# An antibody Fv against a polymerase nucleotidyl transferase domain

A helical leucine, with acidic residues nearby, marks this site on a polymerase nucleotidyl transferase domain-containing protein from Hyphomicrobiales. All structures and binding effects described here are computed, not measured.

Target: MRRDELIEGILAEADAIRALGATALYIFGSRARDEARDDSDLDAYVDVAPERFGLVELVRLEDLLKSALQIEVQLSTRDALHPRLRARIEREAVRVL

Starting Fv: VH: QVQLQESGPGLVKPSETLSLTCTVSGFFIGGPLDHWVRQAPGKGLEWLGVIFSSGRTFYNTPFTSRLTISVDTSKNQFSLKLSSVTAADTAVYYCARQDTSDDTHWGQGTLVTVSS VL: EIVLTQSPDFQSVTPKEKVTITCRASQSLGDNLHWYQQKPDQSPKLLIKHASPDESGIPSRFSGSGSGTDFTLTINSLEAEDAATYYCQQMMRNGATFGQGTKLEIK

Predicted structure:
């Protein structure tokens, strides 16, 4: 799946994504660079409304994206990104929502 | 009703790997989050980690180098492996399943003693 | 890491007394704070989800309040069966933690 198709698929779920507590969604890694193999995971992270977003919401959002895009998804919150990698990931990330 | 049961050896030698399995029976809704928690004798609860239905894991920071949690969906089981154990790892180990309604169901717990 | 600090660690209590246990978080949790009861030789039991009263199967004398960093579990007329250890728990983005526990004993 090409990056533009991924972005369109994510945007089609924008209301459901926001309803789960995400305030922004970013993609990164090989799919964001349009360099992915067909079996590559989608790497993504979200900004969240902190008063409600926990592990259950993370799992639901990951499952939503996997179902919508029919690919494996590795989802994190921004503050869950590894500290040594966070700045690099943030620089390469493409904001979708 | 969901029921969980821990199983595995109750005695493990120092430096070896502690291995436990949780068997889940009964009806549940949605994609569960499966947790391992332990309690040293006379001490409080210590969260070890969680595995999602996708196979993704989160581990408590002190355990990231020693802990592996895995799931076997065909057997409705999830497992704990804790490597390089010492006497400090002696505890009652609980498995727990959190469902999509945020209810959490606990096993009875199993004592694992680390001793020569 | 999110640290939960409970107060008090231990309290000797009289039946019918109102008992208050507090939990303070090192970071804001919104309402993502849960309370567990553990009786001797038993598994923990969930009492309160998301800092608010749980209507399902929990005696009405238990209530929870708070948001952000300061949370309270209240027992509004203690019964002898409420002698137990109580834990607060958070389960935010990177995993979970428990408070150190509050043990209640009957005088």
């Amino acid at each position: 799946m090409r990056r533009d198709e991924l972005i369109e698929g994510i945007l089609a779920e924008a209301d459901a994504i926001r309803a789960l507590g995400a305030t922004a969604l970013y993609i990164f890694g090989s799919r964001a660079r349009d360099e992915a193999r067909d079996d590559s995971d989608l790497d993504a992270y979200v900004d969240v409304a902190p008063e409600r977003f926990g592990l259950v919401e993370l799992v639901r959002l990951e499952d939503l994206l996997k179902s919508a895009l029919q690919i494996e998804v590795q989802l994190s919150t921004r503050d869950a990104l590894h500290p040594r990698l966070r700045a690099r990931i943030e620089r390469e990330a493409v904001r979708v929502l | 009703q969901v029921q969980l049961q821990e199983s595995g050896p109750g005695l493990v030698k120092p430096s070896e790997t502690l291995s436990l399995t949780c068997t889940v029976s009964g009806f549940f809704i949605g994609g569960p989050l499966d947790h391992w928690v332990r309690q040293a004798p006379g001490k409080g609860l210590e969260w070890l980690g969680v595995i999602f239905s996708s196979g993704r894991t989160f581990y408590n920071t002190p355990f990231t180098s020693r802990l592996t949690i895995s799931v076997d969906t065909s057997k409705n089981q999830f497992s704990l492996k804790l490597s390089s154990v010492t006497a400090a790892d002696t505890a009652v180990y609980y498995c727990a399943r959190q469902d999509t309604s945020d209810d959490t169901h606990w096993g009875q717990g199993t004592l694992v003693t680390v001793s020569s | 890491e999110i640290v939960l600090t409970q107060s008090p660690d231990f309290q000797s209590v009289t039946p019918k007394e109102k008992v208050t246990i507090t939990c303070r978080a090192s970071q804001s949790l919104g309402d993502n704070l849960h309370w567990y009861q553990q009786k001797p030789d038993q598994s923990p039991k969930l009492l309160i989800k998301h800092a608010s009263p749980d209507e399902s199967g929990i005696p009405s004398r238990f209530s929870g309040s708070g948001s952000g960093t300061d949370f309270t579990l209240t027992i509004n007329s203690l019964e002898a069966e409420d002698a137990a250890t109580y834990y607060c728990q958070q389960m935010m983005r990177n995993g979970a933690t428990f408070g150190q526990g509050t043990k209640l004993e009957i005088k």

Numbering is sequential along each chain. Binder residues are marked heavy or light; all others belong to the target.

The leucine, L55, initially contacts heavy L33, heavy F52, heavy F58 and light M91. Salt bridges join heavy R56 to E62, light D31 to R52 and light R93 to D79. Each step mutates the reference, the best design so far, and only improvements carry forward.

## The light chain rim and heavy chain centre

In step 1, light L29V+N32F+R93K scores level with the reference. Light F32 covers R52, F53, G54 and E57, where asparagine only grazed the surface, but light K93 gives up the T77 contact and D79 salt bridge. Gain and loss may cancel.

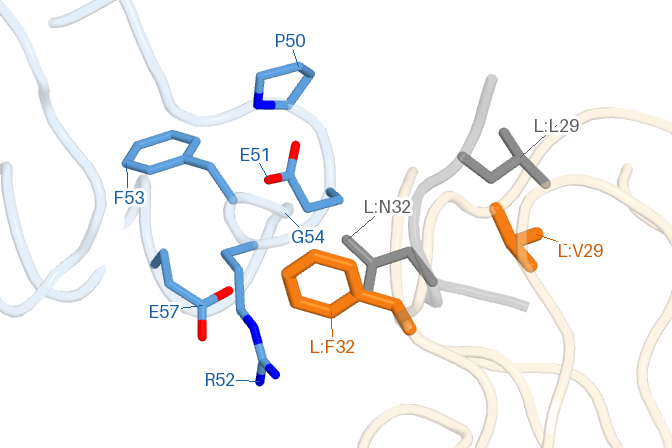
Light N32F and light L29V beside P50–G54 and E57, with old side chains gray, new ones orange and target residues blue. Each close-up shows one of several predicted models, with close polar atoms joined by dashes; the text follows the consensus of the predictions, so the two can differ.

Step 2, heavy Q98R, also ties. The glutamine only brushes V56, and the arginine cannot be placed reliably, so the contacts explain little.

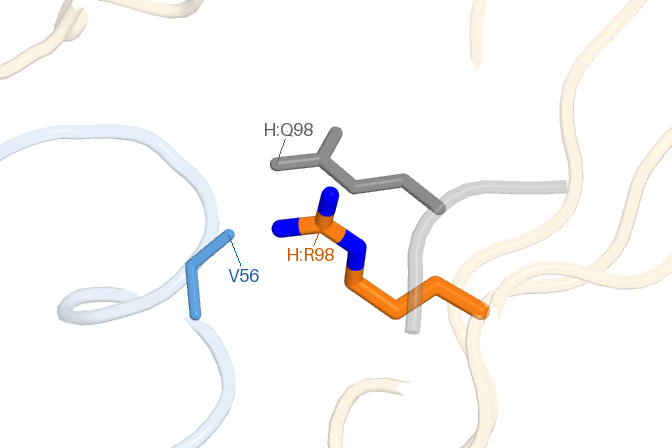
Heavy Q98R beside V56.

Heavy F58I + light G30N, step 3, leaves the prediction about unchanged. The smaller heavy I58 largely withdraws from L55 while light N30 settles against E51, possibly an even trade.

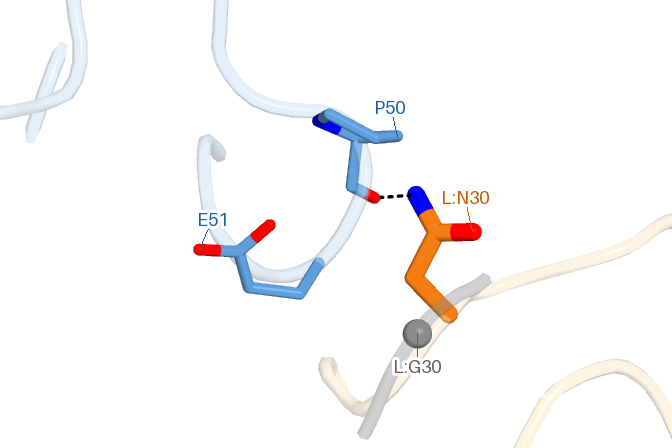
Light G30N beside P50 and E51.

## CDR-L3 near D79

In step 4, light H50T+N94P scores below the reference. Neither original residue holds a steady contact and the variant's pose is uncertain, leaving the drop unexplained.

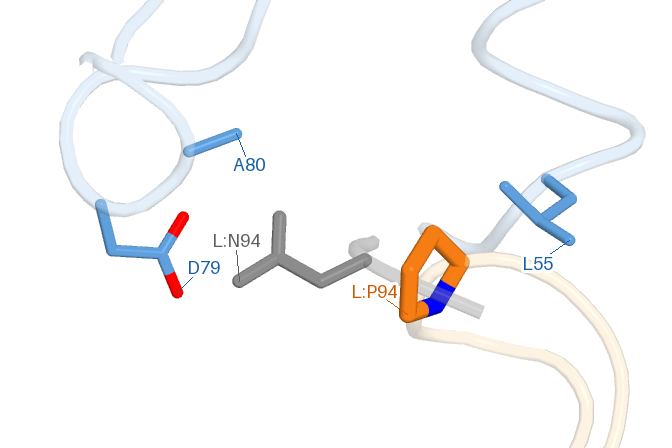
Light N94P, laid onto the reference pose, near L55, D79 and A80.

Step 5, light R93K+N94P, likewise comes out behind in the prediction. It removes the arginine that pairs with D79, and the new pose is again unreliable. Proline, shared with step 4, may constrain the loop unfavorably, though neither step isolates it.

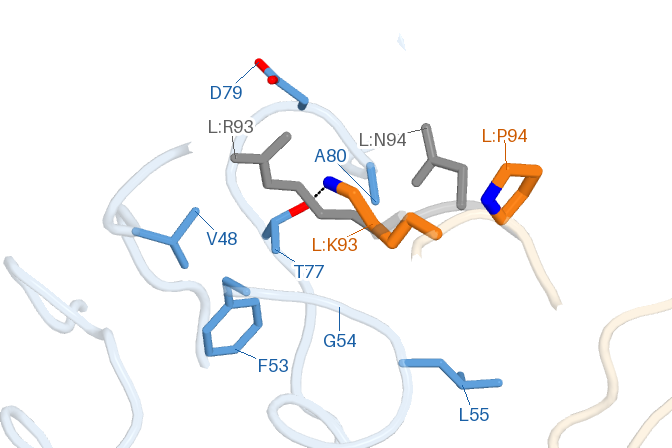
Light R93K+N94P near L55, T77, D79 and A80.

## CDR-H2 and CDR-L3 on either side of L55

Heavy R56T + light M91E, step 6, scores far above the reference and replaces it. Heavy R56 paired with E62 and bonded to the L75 backbone; heavy T56 instead hydrogen-bonds to E62 and Q74, and its backbone and that of heavy S54 also engage Q74. A short hydroxyl side chain may let the loop sit closer to this strand. Light E91 still lies against L55 and adds a backbone hydrogen bond to it, while heavy V50 takes over from heavy F52 on that leucine. The two mutations' contributions cannot be separated.

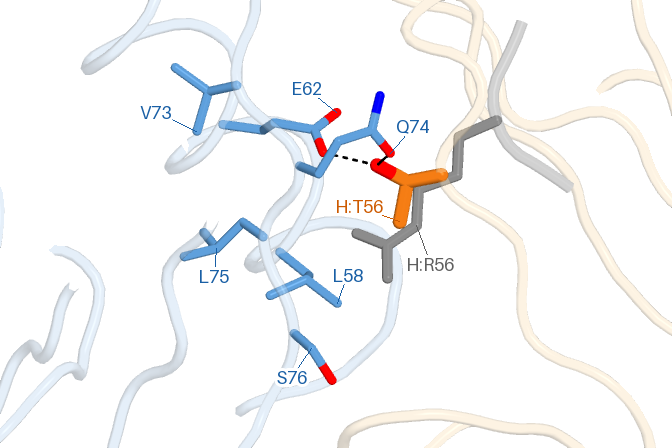
Heavy R56T beside L58, E62 and V73–S76.

Step 7, heavy D102G + light M92L+G95T, comes out ahead in the prediction and becomes the reference. Light L92 rests on E51, whereas methionine only skimmed that loop, and light S28 gains packing and a hydrogen bond there. The other two positions make little or no contact before or after. A better fit around E51 is plausible, but no single mutation can be credited.

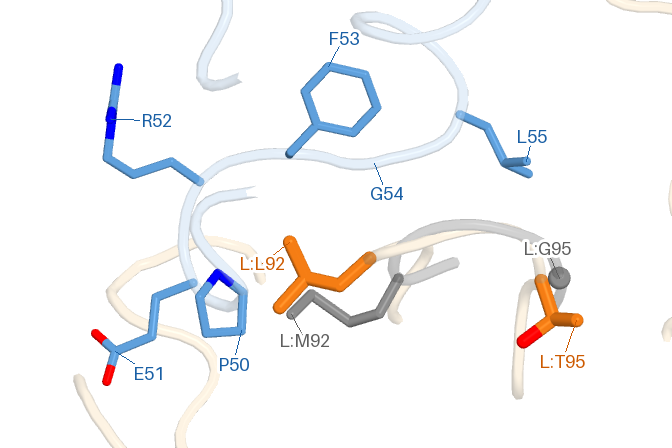
Light M92L+G95T beside P50–L55.

In step 8, heavy V50L+F52Y + light L92R scores far below the reference. Heavy L50 adds V59, heavy Y52 leaves L58 and E62 for D63, and light R92 trades E51 for the F53 backbone. Heavy S54 and heavy T56 both lose their bonds to E62, suggesting that the bulkier residues displace CDR-H2.

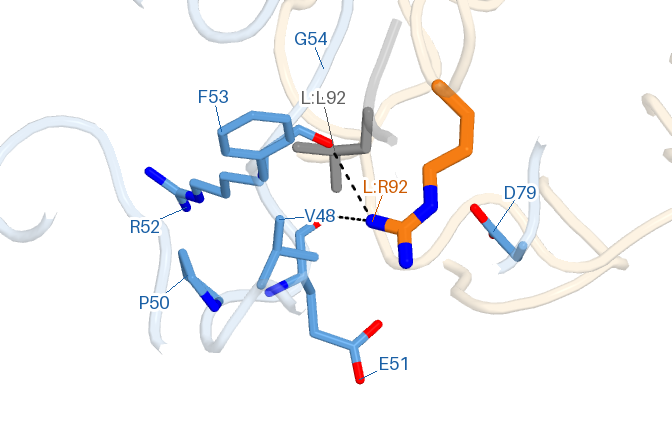
Light L92R near V48, P50–G54 and D79.

## The E51 loop and the T77–A80 edge

Light G30P, step 9, falls behind in the prediction. Proline meets E51 more fully than glycine does, but light S28 lets go of E51 and light E91 loses its backbone bond to L55. The rigid ring may distort CDR-L1.

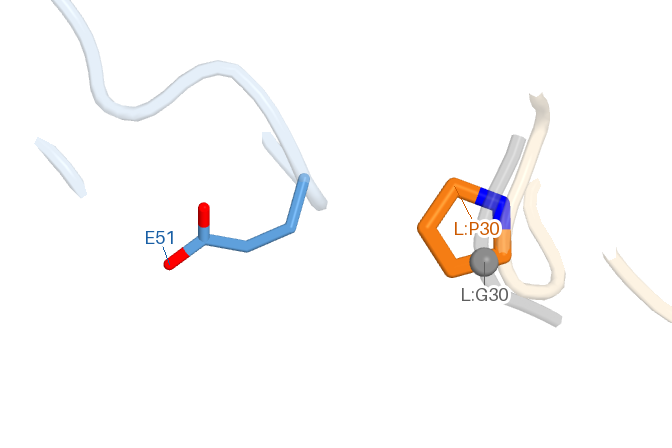
Light G30P beside E51.

Step 10, heavy L33I+F52L + light N94V, scores below the reference. Heavy I33 adds V56, but heavy L52 no longer reaches L58 or E62. In the current reference, light N94 hydrogen-bonds to T77 and D79, which a valine side chain cannot do. Either loss could contribute.

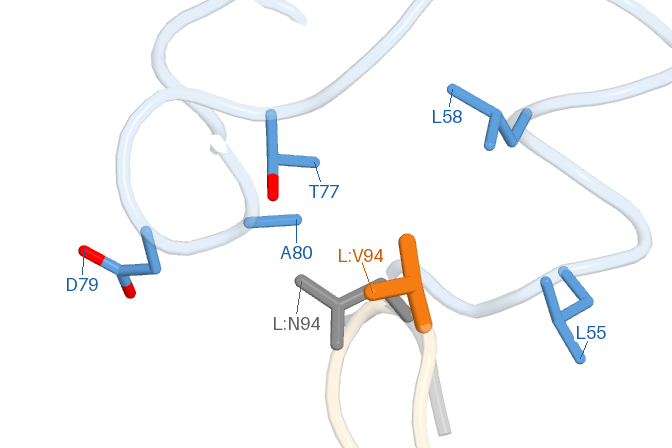
Light N94V near L55, L58, T77, D79 and A80.

With heavy F58I+T100I, step 11 comes out far behind in the prediction. Heavy I58 lacks the ring's contacts with L58 and A80, while heavy I100 keeps the backbone bond to R60 but not the packing. Light N94 also loses its hydrogen bonds. Heavy F58I was tolerated in step 3, so the ring's role may have grown, or heavy T100I may be responsible.

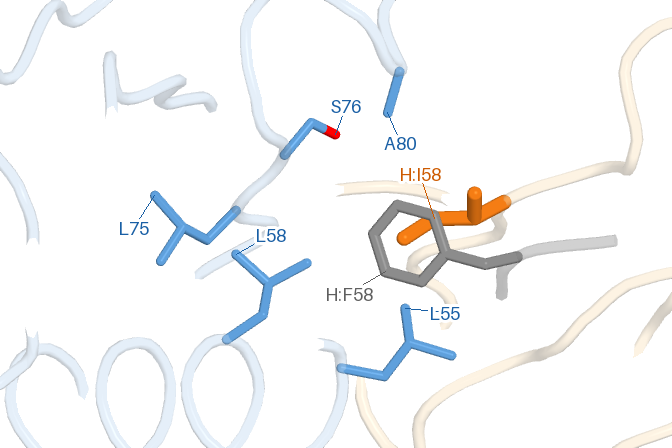
Heavy F58I near L55, L58, L75, S76 and A80.

Step 12 tests light N94K alone, and it scores far below the reference. A bond to the D79 backbone replaces the asparagine's bonds to T77 and D79 and its contact with A80. Despite the nearby acid, this position appears to suit a short amide better than a long cation.

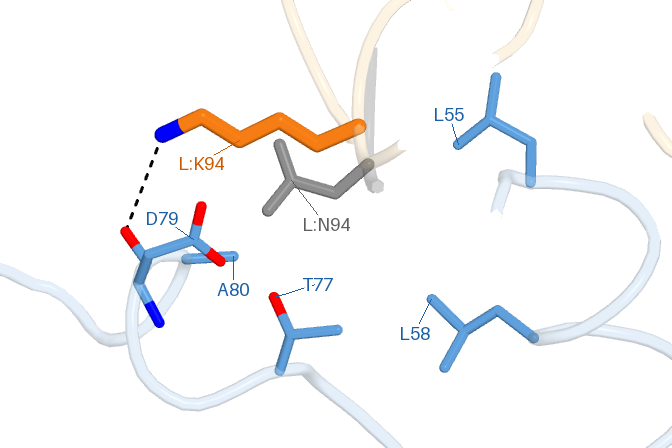
Light N94K near T77, D79 and A80.

Light L29V+G30K, step 13, ends up behind in the prediction. Light V29 stays as peripheral as the leucine. Light K30 reaches E51 but brings its positive charge near R52, and repulsion may outweigh the new contact.

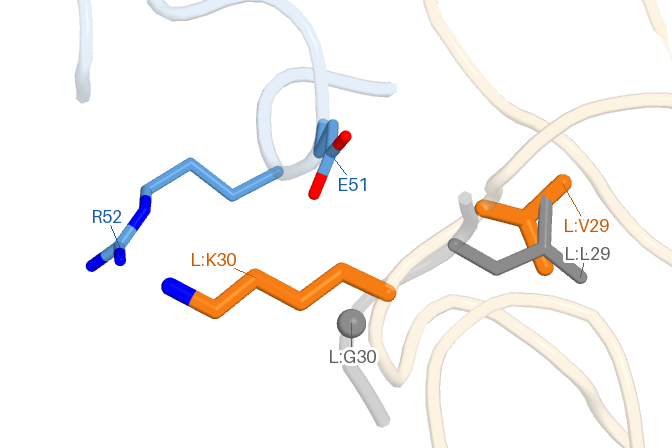
Light L29V+G30K beside E51 and R52.

In step 14, light L92K scores on a par with the reference. Lysine gives up the leucine's E51 contact and light N94 loses its bond to D79, while light D31 gains a salt bridge to R52, perhaps in compensation. Leucine here seems dispensable.

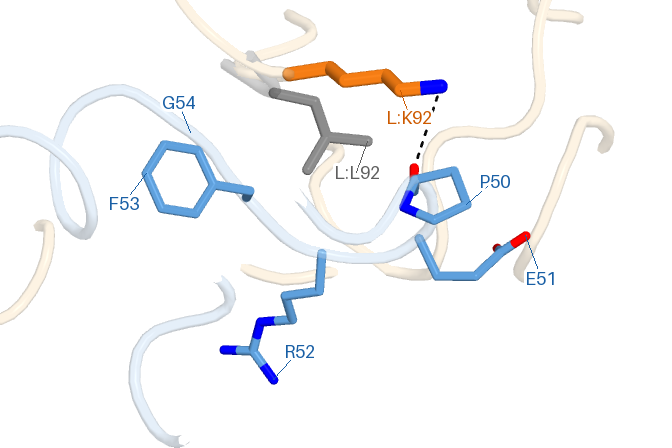
Light L92K beside P50–G54.

Heavy T56Y + light G30K+N94D, step 15, lands far behind in the prediction. Heavy Y56 abandons E62 and Q74 for S76 and A80, and light K30 again approaches R52. Light D94 still touches A80 but bonds to neither T77 nor D79, whose charge may repel it. Any of the three could be costly.

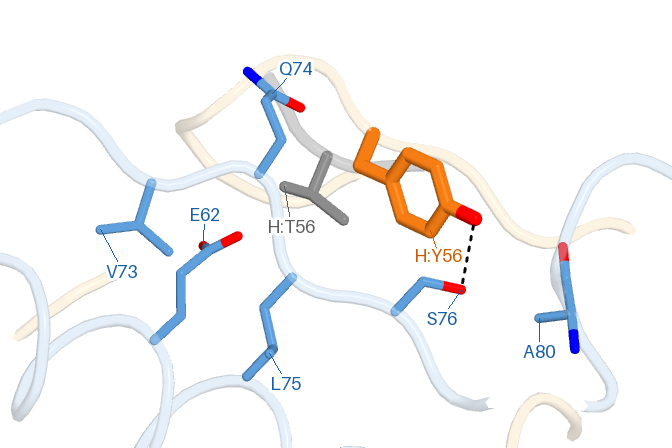
Heavy T56Y near E62, V73–S76 and A80.

Step 16, light N32F, scores above the reference and is kept. Asparagine only grazed E51 and R52, whereas the ring spreads over E51, R52, F53, G54 and E57, probably burying more of this loop. Heavy F58 adds L55 and heavy T100 adds V56, although light E91 loses its backbone bond to L55. In step 1, the accompanying mutations or the earlier background may have masked this benefit.

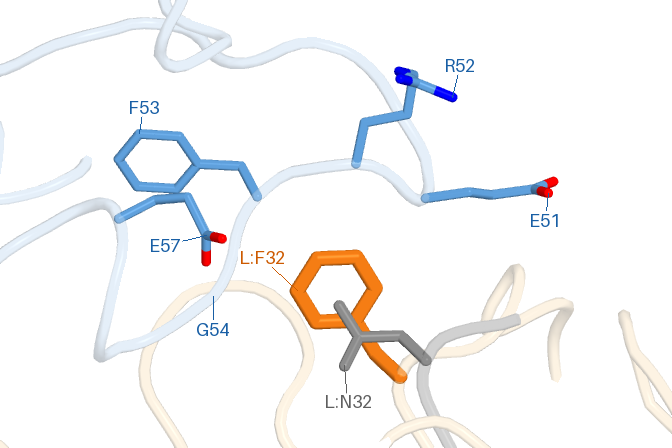
Light N32F beside E51–G54 and E57.

## The whole interface

The best design carries heavy R56T+D102G and light N32F+M91E+M92L+G95T. It scores far above the start, and its interface is predicted with confidence.

Final Fv: VH: QVQLQESGPGLVKPSETLSLTCTVSGFFIGGPLDHWVRQAPGKGLEWLGVIFSSGTTFYNTPFTSRLTISVDTSKNQFSLKLSSVTAADTAVYYCARQDTSGDTHWGQGTLVTVSS VL: EIVLTQSPDFQSVTPKEKVTITCRASQSLGDFLHWYQQKPDQSPKLLIKHASPDESGIPSRFSGSGSGTDFTLTINSLEAEDAATYYCQQELRNTATFGQGTKLEIK

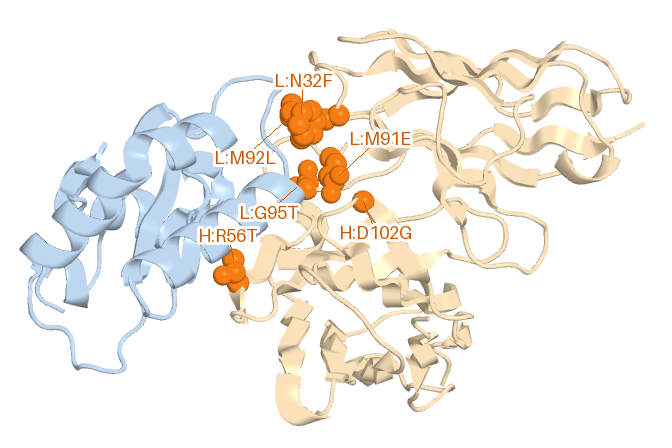
The final complex, with the target pale blue, the binder pale orange and side chains that differ from the start as orange spheres.

The predictions favor a hydrophobic centre over L55, V56, L58 and V59, built from aliphatic heavy L33 and heavy V50 and aromatic heavy F52 and heavy F58. Another aromatic ring, light F32, suits the E51–G54 loop.

At the edges, they favor short, neutral hydrogen-bonding side chains: heavy S54 and heavy T56 for E62 and Q74, light N94 for T77 and D79, and light S28 for E51. Heavy T100 meets V56 and R60, and light E91 lies against L55. Light R93 pairs with D79 while its backbone bonds to those of F53 and L55.

Single mutations argue against lysine at light 94 and proline at light 30. With less certainty, combined mutations argue against proline, valine or aspartate at light 94, lysine at light 30, a large residue at heavy 56, and replacing either CDR-H2 phenylalanine.